The starting design is an 81-residue minibinder modelled against a VOC domain-containing protein from Halobacteria. Its first helix lies across target F7, F50 and F58, with L39, I42, M43, Y46 and F47 making hydrophobic contacts. Binder S40, D41 and E44 meet target K45, while binder Y10 and F71 reach the target loop at S32 and R33.

Target: MEIRQVFVMTSDLERSRAFYAALGFDITEEGSRSVEFDTGAARLKIEEDFDEETLAAFGLEPPGAERGDGAVIVLGVDDIDSVADRAEDAVAAHGGEMLTGPRDVDWGRRLCLVRDPDGYVLELSAPIEG

Starting binder: DDDVYVKITYNGNEVYLDKDGNIIKMRFPPREDYSEPSLSDIMELYFIAKVFKKAPYKSEEEKKRQMRKMFGDDIKVEYLQ

All the complexes here are computer models, and every binding outcome is a prediction drawn from them.

## Mutant 1: E44P

Q: Binder E44, in the first helix, forms a salt bridge with target K45, hydrogen-bonds to S34 and lies against F50 and the like-charged E47. Does E44P make a weaker binder?

A: Yes, the prediction is weaker. Proline keeps only the F50 contact. Losing the charge pair probably hurts, and proline may also strain the helix.

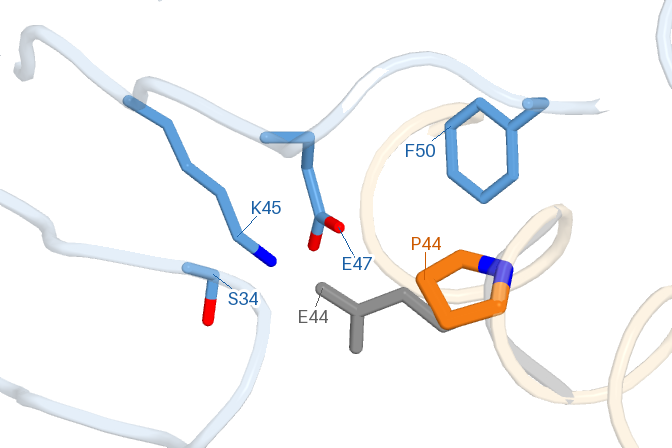
E44P beside target S34, K45, E47 and F50, with the old side chain gray, the new one orange and target residues blue. Each close-up shows one of several predicted models, with close polar atoms joined by dashes; the text follows the consensus of the predictions, so the two can differ.

## Mutant 2: Y46P

Q: Binder Y46 rests on T54, A57 and F58 of a target helix. Does Y46P leave binding unchanged?

A: No, predicted binding drops sharply. The model cannot place this mutant reliably, so its contacts are unknown. Proline removes a broad ring and a backbone hydrogen-bond donor, plausibly damaging both interface and helix.

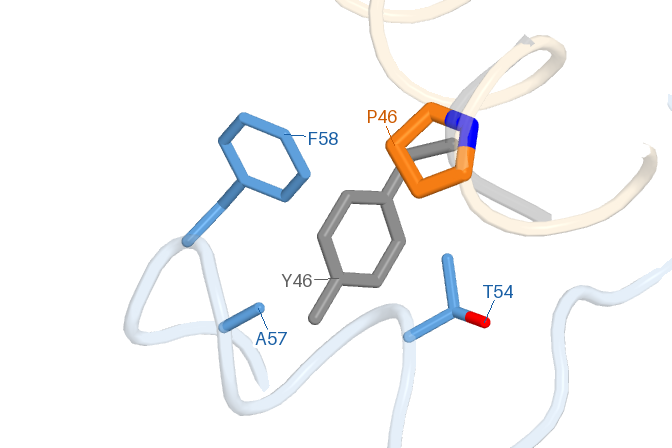
Y46P with target T54, A57 and F58.

## Mutant 3: D33I/F47I

Q: Binder D33, in a loop, hydrogen-bonds through its backbone to target R43. On the first helix, F47 lies against target R33, F50 and D51. Does D33I/F47I compromise binding?

A: Yes, in the model it does. I33 finds no lasting partner, and I47 touches target F50 and T54 but misses R33 and D51. Isoleucine may lack the ring's reach, though either mutation could be responsible.

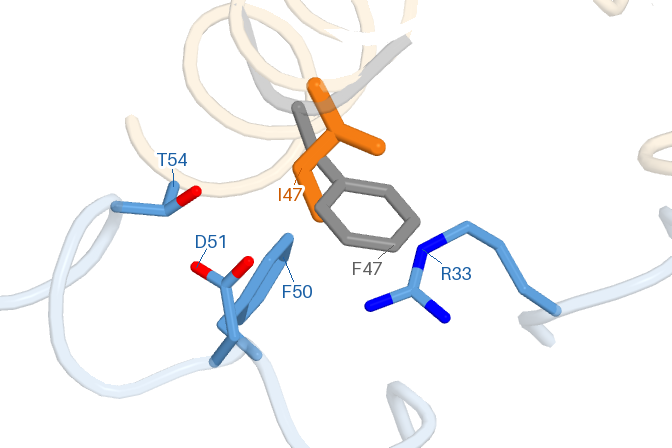
F47I with target R33, F50, D51 and T54.

## Mutant 4: Y10W/F47Y

Q: Binder Y10, on the first strand, hydrogen-bonds to target S32 and the R33 backbone, while F47 meets target R33, F50 and D51. Is Y10W/F47Y an upgrade?

A: No, more of a predicted sidegrade, and the starting design stays. Y47 keeps phenylalanine's partners, as suits a similar ring. W10 trades its hydrogen bonds for packing against target R33, and binder F71 loses its contacts. Gains and losses may cancel.

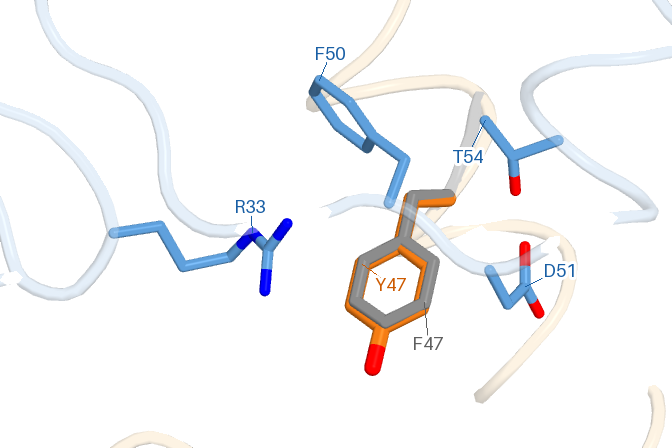
F47Y with target R33, F50, D51 and T54.

## Mutant 5: K50V

Q: Binder K50, further along the first helix, forms a salt bridge with target E53. Does K50V weaken or strengthen the grip?

A: It strengthens the predicted grip, and this becomes the working design. Valine leans against target E53, which still pairs with binder K54. An exposed salt bridge often adds little, so compact packing may be worth more here.

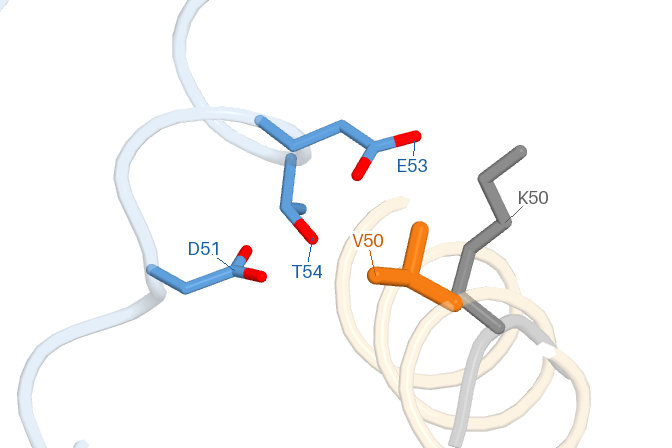
K50V with target D51, E53 and T54.

## Mutant 6: E44F

Q: In the working design, binder E44 pairs with target K45 and touches E47 and F50. What is the verdict on E44F: tighter, looser or the same?

A: Looser, by prediction. The ring settles against target R33 and F50 but cannot replace the salt bridge. Pairing with K45 seems to outweigh any repulsion from target E47.

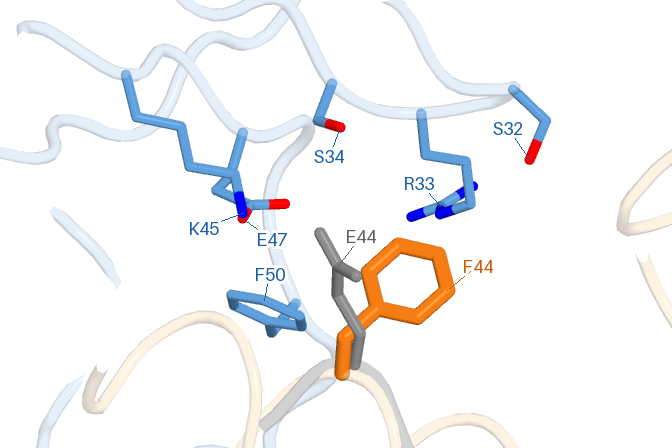
E44F with target S32, R33, S34, K45, E47 and F50.

## Mutant 7: E44H/D74N

Q: Binder E44 pairs with target K45, and binder D74, in a loop, hydrogen-bonds to the target's S32 backbone. Does E44H/D74N make a weaker binder?

A: Yes, it is expected to be weaker. H44 touches target R33 and hydrogen-bonds to E47, while N74 only grazes target E30 and G31. The K45 salt bridge is missing again, although D74N could share the cost.

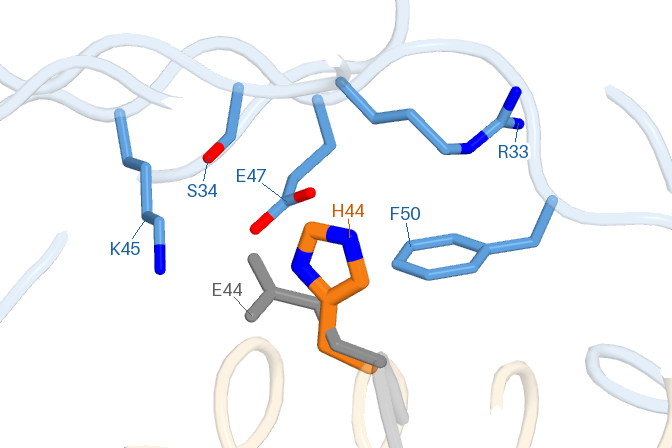
E44H with target R33, S34, K45, E47 and F50.

## Mutant 8: E36Q/F47M

Q: Binder E36, in a loop, lies against target R4 and forms a salt bridge with it. Binder F47 now touches target R33, F50, D51 and T54. Does E36Q/F47M leave binding unchanged?

A: No, computed binding goes down. Neutral Q36 holds R4 only by a backbone hydrogen bond, and M47 loses D51. The missing charge, the missing ring or both could explain it.

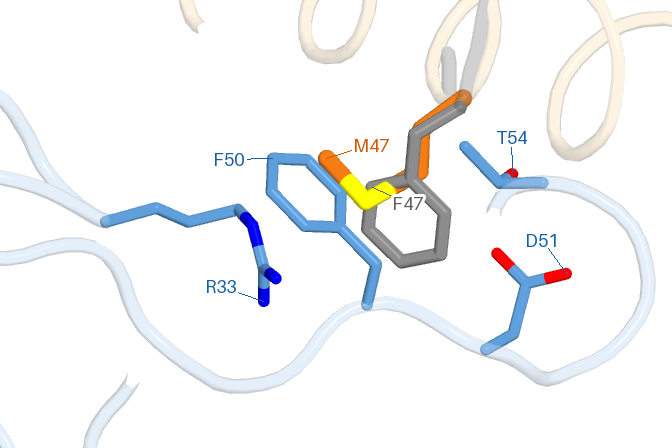
F47M with target R33, F50, D51 and T54.

## Mutant 9: Y46N/F71H

Q: Binder Y46 covers target T54, A57 and F58. On the second helix, F71 touches target R33 and hydrogen-bonds through its backbone to S32. Does Y46N/F71H compromise binding?

A: Yes, predicted binding suffers. N46 no longer reaches A57, and H71 hydrogen-bonds to S32 but lets go of R33. Both side chains are smaller and more polar, so lost packing is a likely cause.

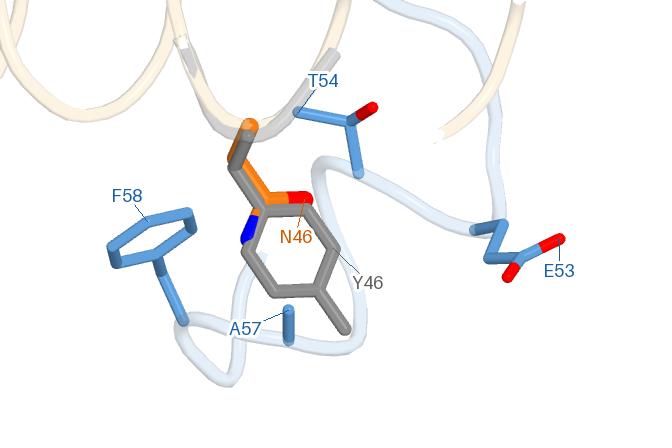
Y46N with target E53, T54, A57 and F58.

## Mutant 10: Y10N/F47K

Q: Binder Y10 hydrogen-bonds to target S32, and binder F47 nestles among target R33, F50, D51 and T54. Is Y10N/F47K an upgrade?

A: No, it is a large predicted downgrade. N10 has no stable contact, and K47 gives up the ring's packing for a salt bridge with D51. Binder E44 also loses target K45. The new charge pair apparently cannot repay the combined losses.

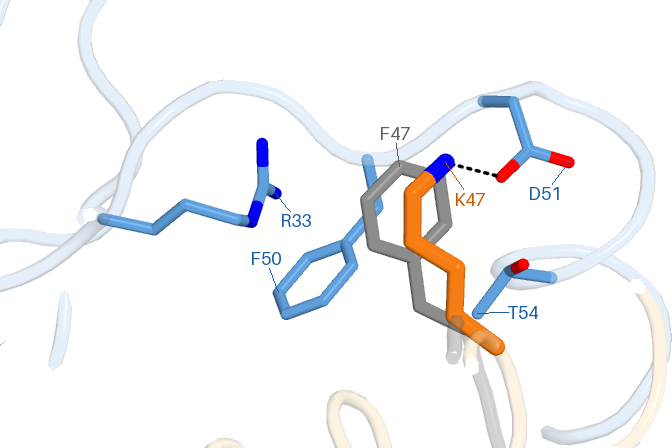
F47K with target R33, F50, D51 and T54.

## Mutant 11: M43F

Q: Binder M43, on the first helix, sits among target F7, F50, F58 and L60. Does M43F weaken or strengthen the grip?

A: It greatly weakens the modelled grip. Phenylalanine keeps those partners and adds L55, but binder L39 loses target F7 and F58. A rigid ring may crowd a site that flexible methionine fits, pushing its neighbour away.

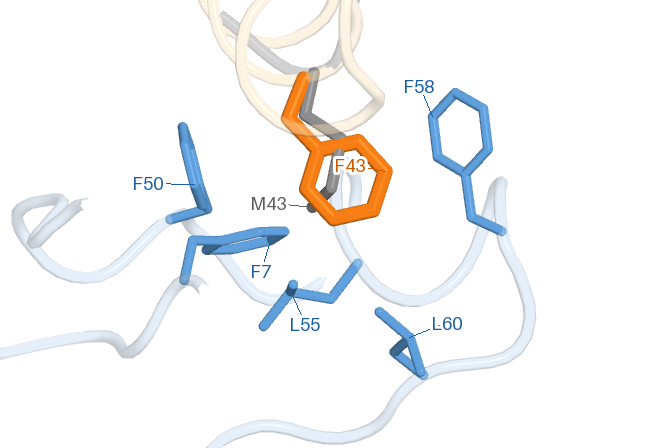
M43F with target F7, F50, L55, F58 and L60.

## Mutant 12: E44D/V50A

Q: Binder E44 pairs with target K45, and binder V50 leans on target E53. Is E44D/V50A tighter, looser or the same?

A: Looser, the model says. The shorter D44 pairs with target R33 instead of K45 and remains near E47, while A50 loses its hold on E53. Reach may matter at both positions, but their effects cannot be separated.

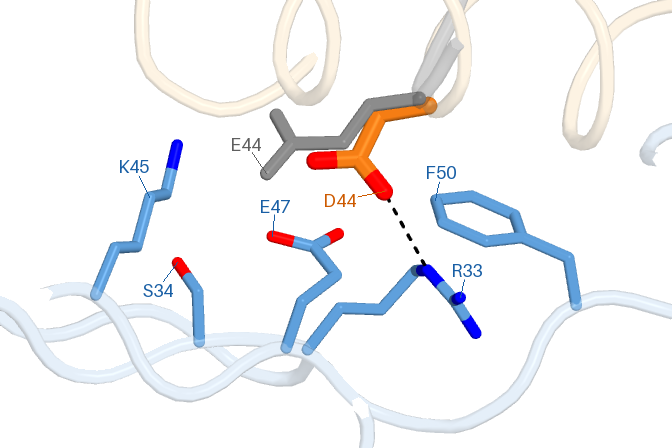
E44D with target R33, S34, K45, E47 and F50.

## Mutant 13: D33F/S38T

Q: Binder D33 now lacks a consistent partner, and S38, just before the first helix, hydrogen-bonds to target Q5. Does D33F/S38T make a weaker binder?

A: It is predicted to be stronger, in fact, and both mutations join the working design. F33 touches target T28. T38 keeps the Q5 hydrogen bond and adds packing, presumably through its extra methyl group. Binder P37 also gains a backbone hydrogen bond to target R4. Either mutation could drive the gain.

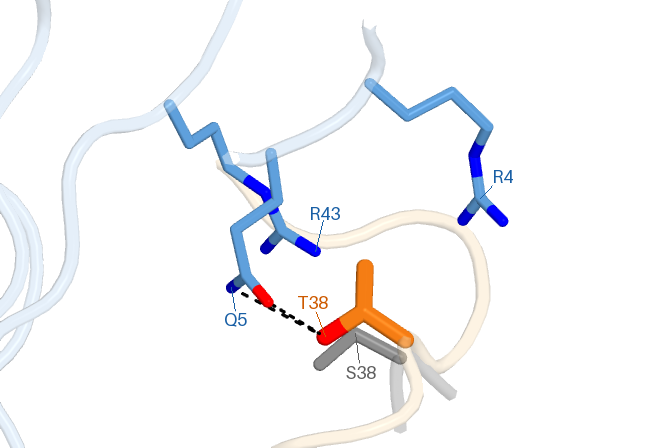
S38T with target R4, Q5 and R43.

## Mutant 14: P37S/F47W

Q: Binder P37 hydrogen-bonds through its loop backbone to target R4, and F47 touches target R33, F50, D51 and T54. Does P37S/F47W leave binding unchanged?

A: No, predicted binding goes down. S37 keeps the R4 bond, but W47 loses D51, and binder Y10 and F71 lose contacts with the target's S32–R33 loop. Tryptophan may be too bulky, or serine may loosen the binder's loop.

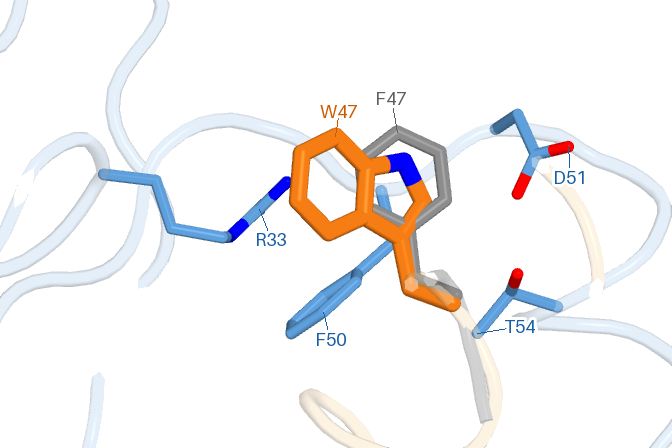
F47W with target R33, F50, D51 and T54.

## Mutant 15: P29A/K53R

Q: Neither binder P29, in a loop, nor binder K53, on the first helix, has a lasting target contact. Does P29A/K53R compromise binding?

A: No, it strengthens predicted binding, and both mutations carry forward. Binder R53 forms a salt bridge with target E53, perhaps helped by arginine's broad charged tip. A29 has no stable partner but may let the loop resettle: binder F33 now lies on target A42 and R43, and binder Y34 hydrogen-bonds to target Q5, while binder E36 loses its R4 salt bridge. Neither mutation can take sole credit.

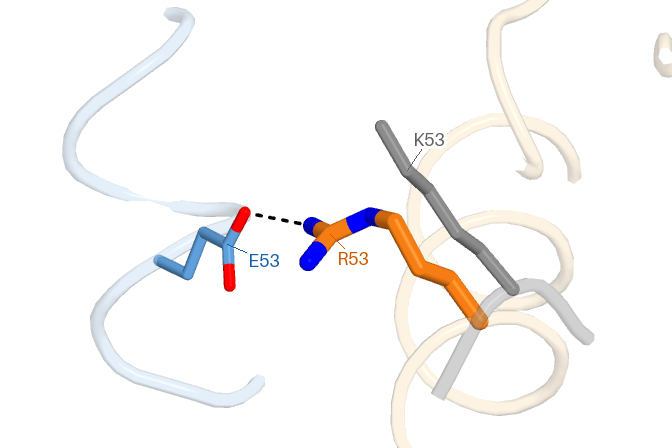
K53R with target E53.

## Mutant 16: D74M

Q: Binder D74 now only brushes target G31 and S32. Is D74M an upgrade?

A: No, it is a sidegrade in the model, so D74 stays. Methionine rests on target G31, while binder Y34 loses its packing against target R43. This peripheral position seems to contribute little with either residue.

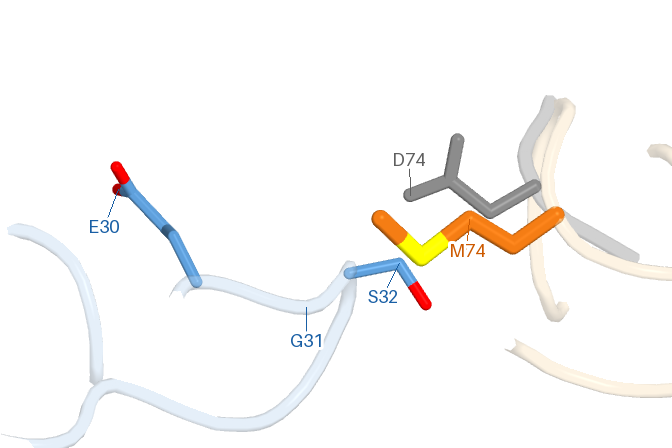
D74M with target E30, G31 and S32.

## What this target wants

The best design is mutant 15, carrying P29A/D33F/S38T/K50V/K53R. It is predicted to bind far better than the start, with a confidently modelled interface.

Final binder: DDDVYVKITYNGNEVYLDKDGNIIKMRFAPREFYSEPTLSDIMELYFIAVVFRKAPYKSEEEKKRQMRKMFGDDIKVEYLQ

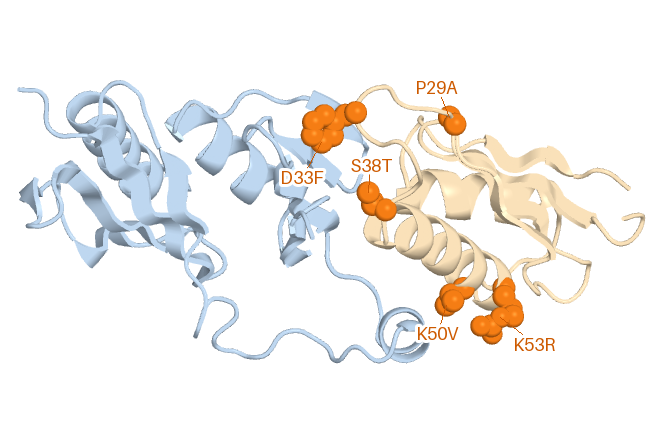
The whole final complex, with the target pale blue, the binder pale orange and side chains that differ from the start as orange spheres.

The predictions favor a helix with well-fitted hydrophobic side chains over target F7, F50 and F58: binder L39 and I42, flexible methionine at 43, tyrosine at 46 and phenylalanine, or possibly tyrosine, at 47. The evidence at 47 comes entirely from paired mutations.

Around that core, they favor glutamate at binder 44, joining S40 and D41 at target K45, and valine at binder 50, with R53 and K54 pairing with target E53. Binder F33 and T38, which arrived together, add packing near target R43 and Q5, while binder Y10 and F71 hold the target's S32–R33 loop.

The models argue against proline at binder 44 or 46, phenylalanine at 43, and giving up the salt bridge between binder E44 and target K45. A new contact is no guarantee of better predicted binding when existing ones are lost to make it.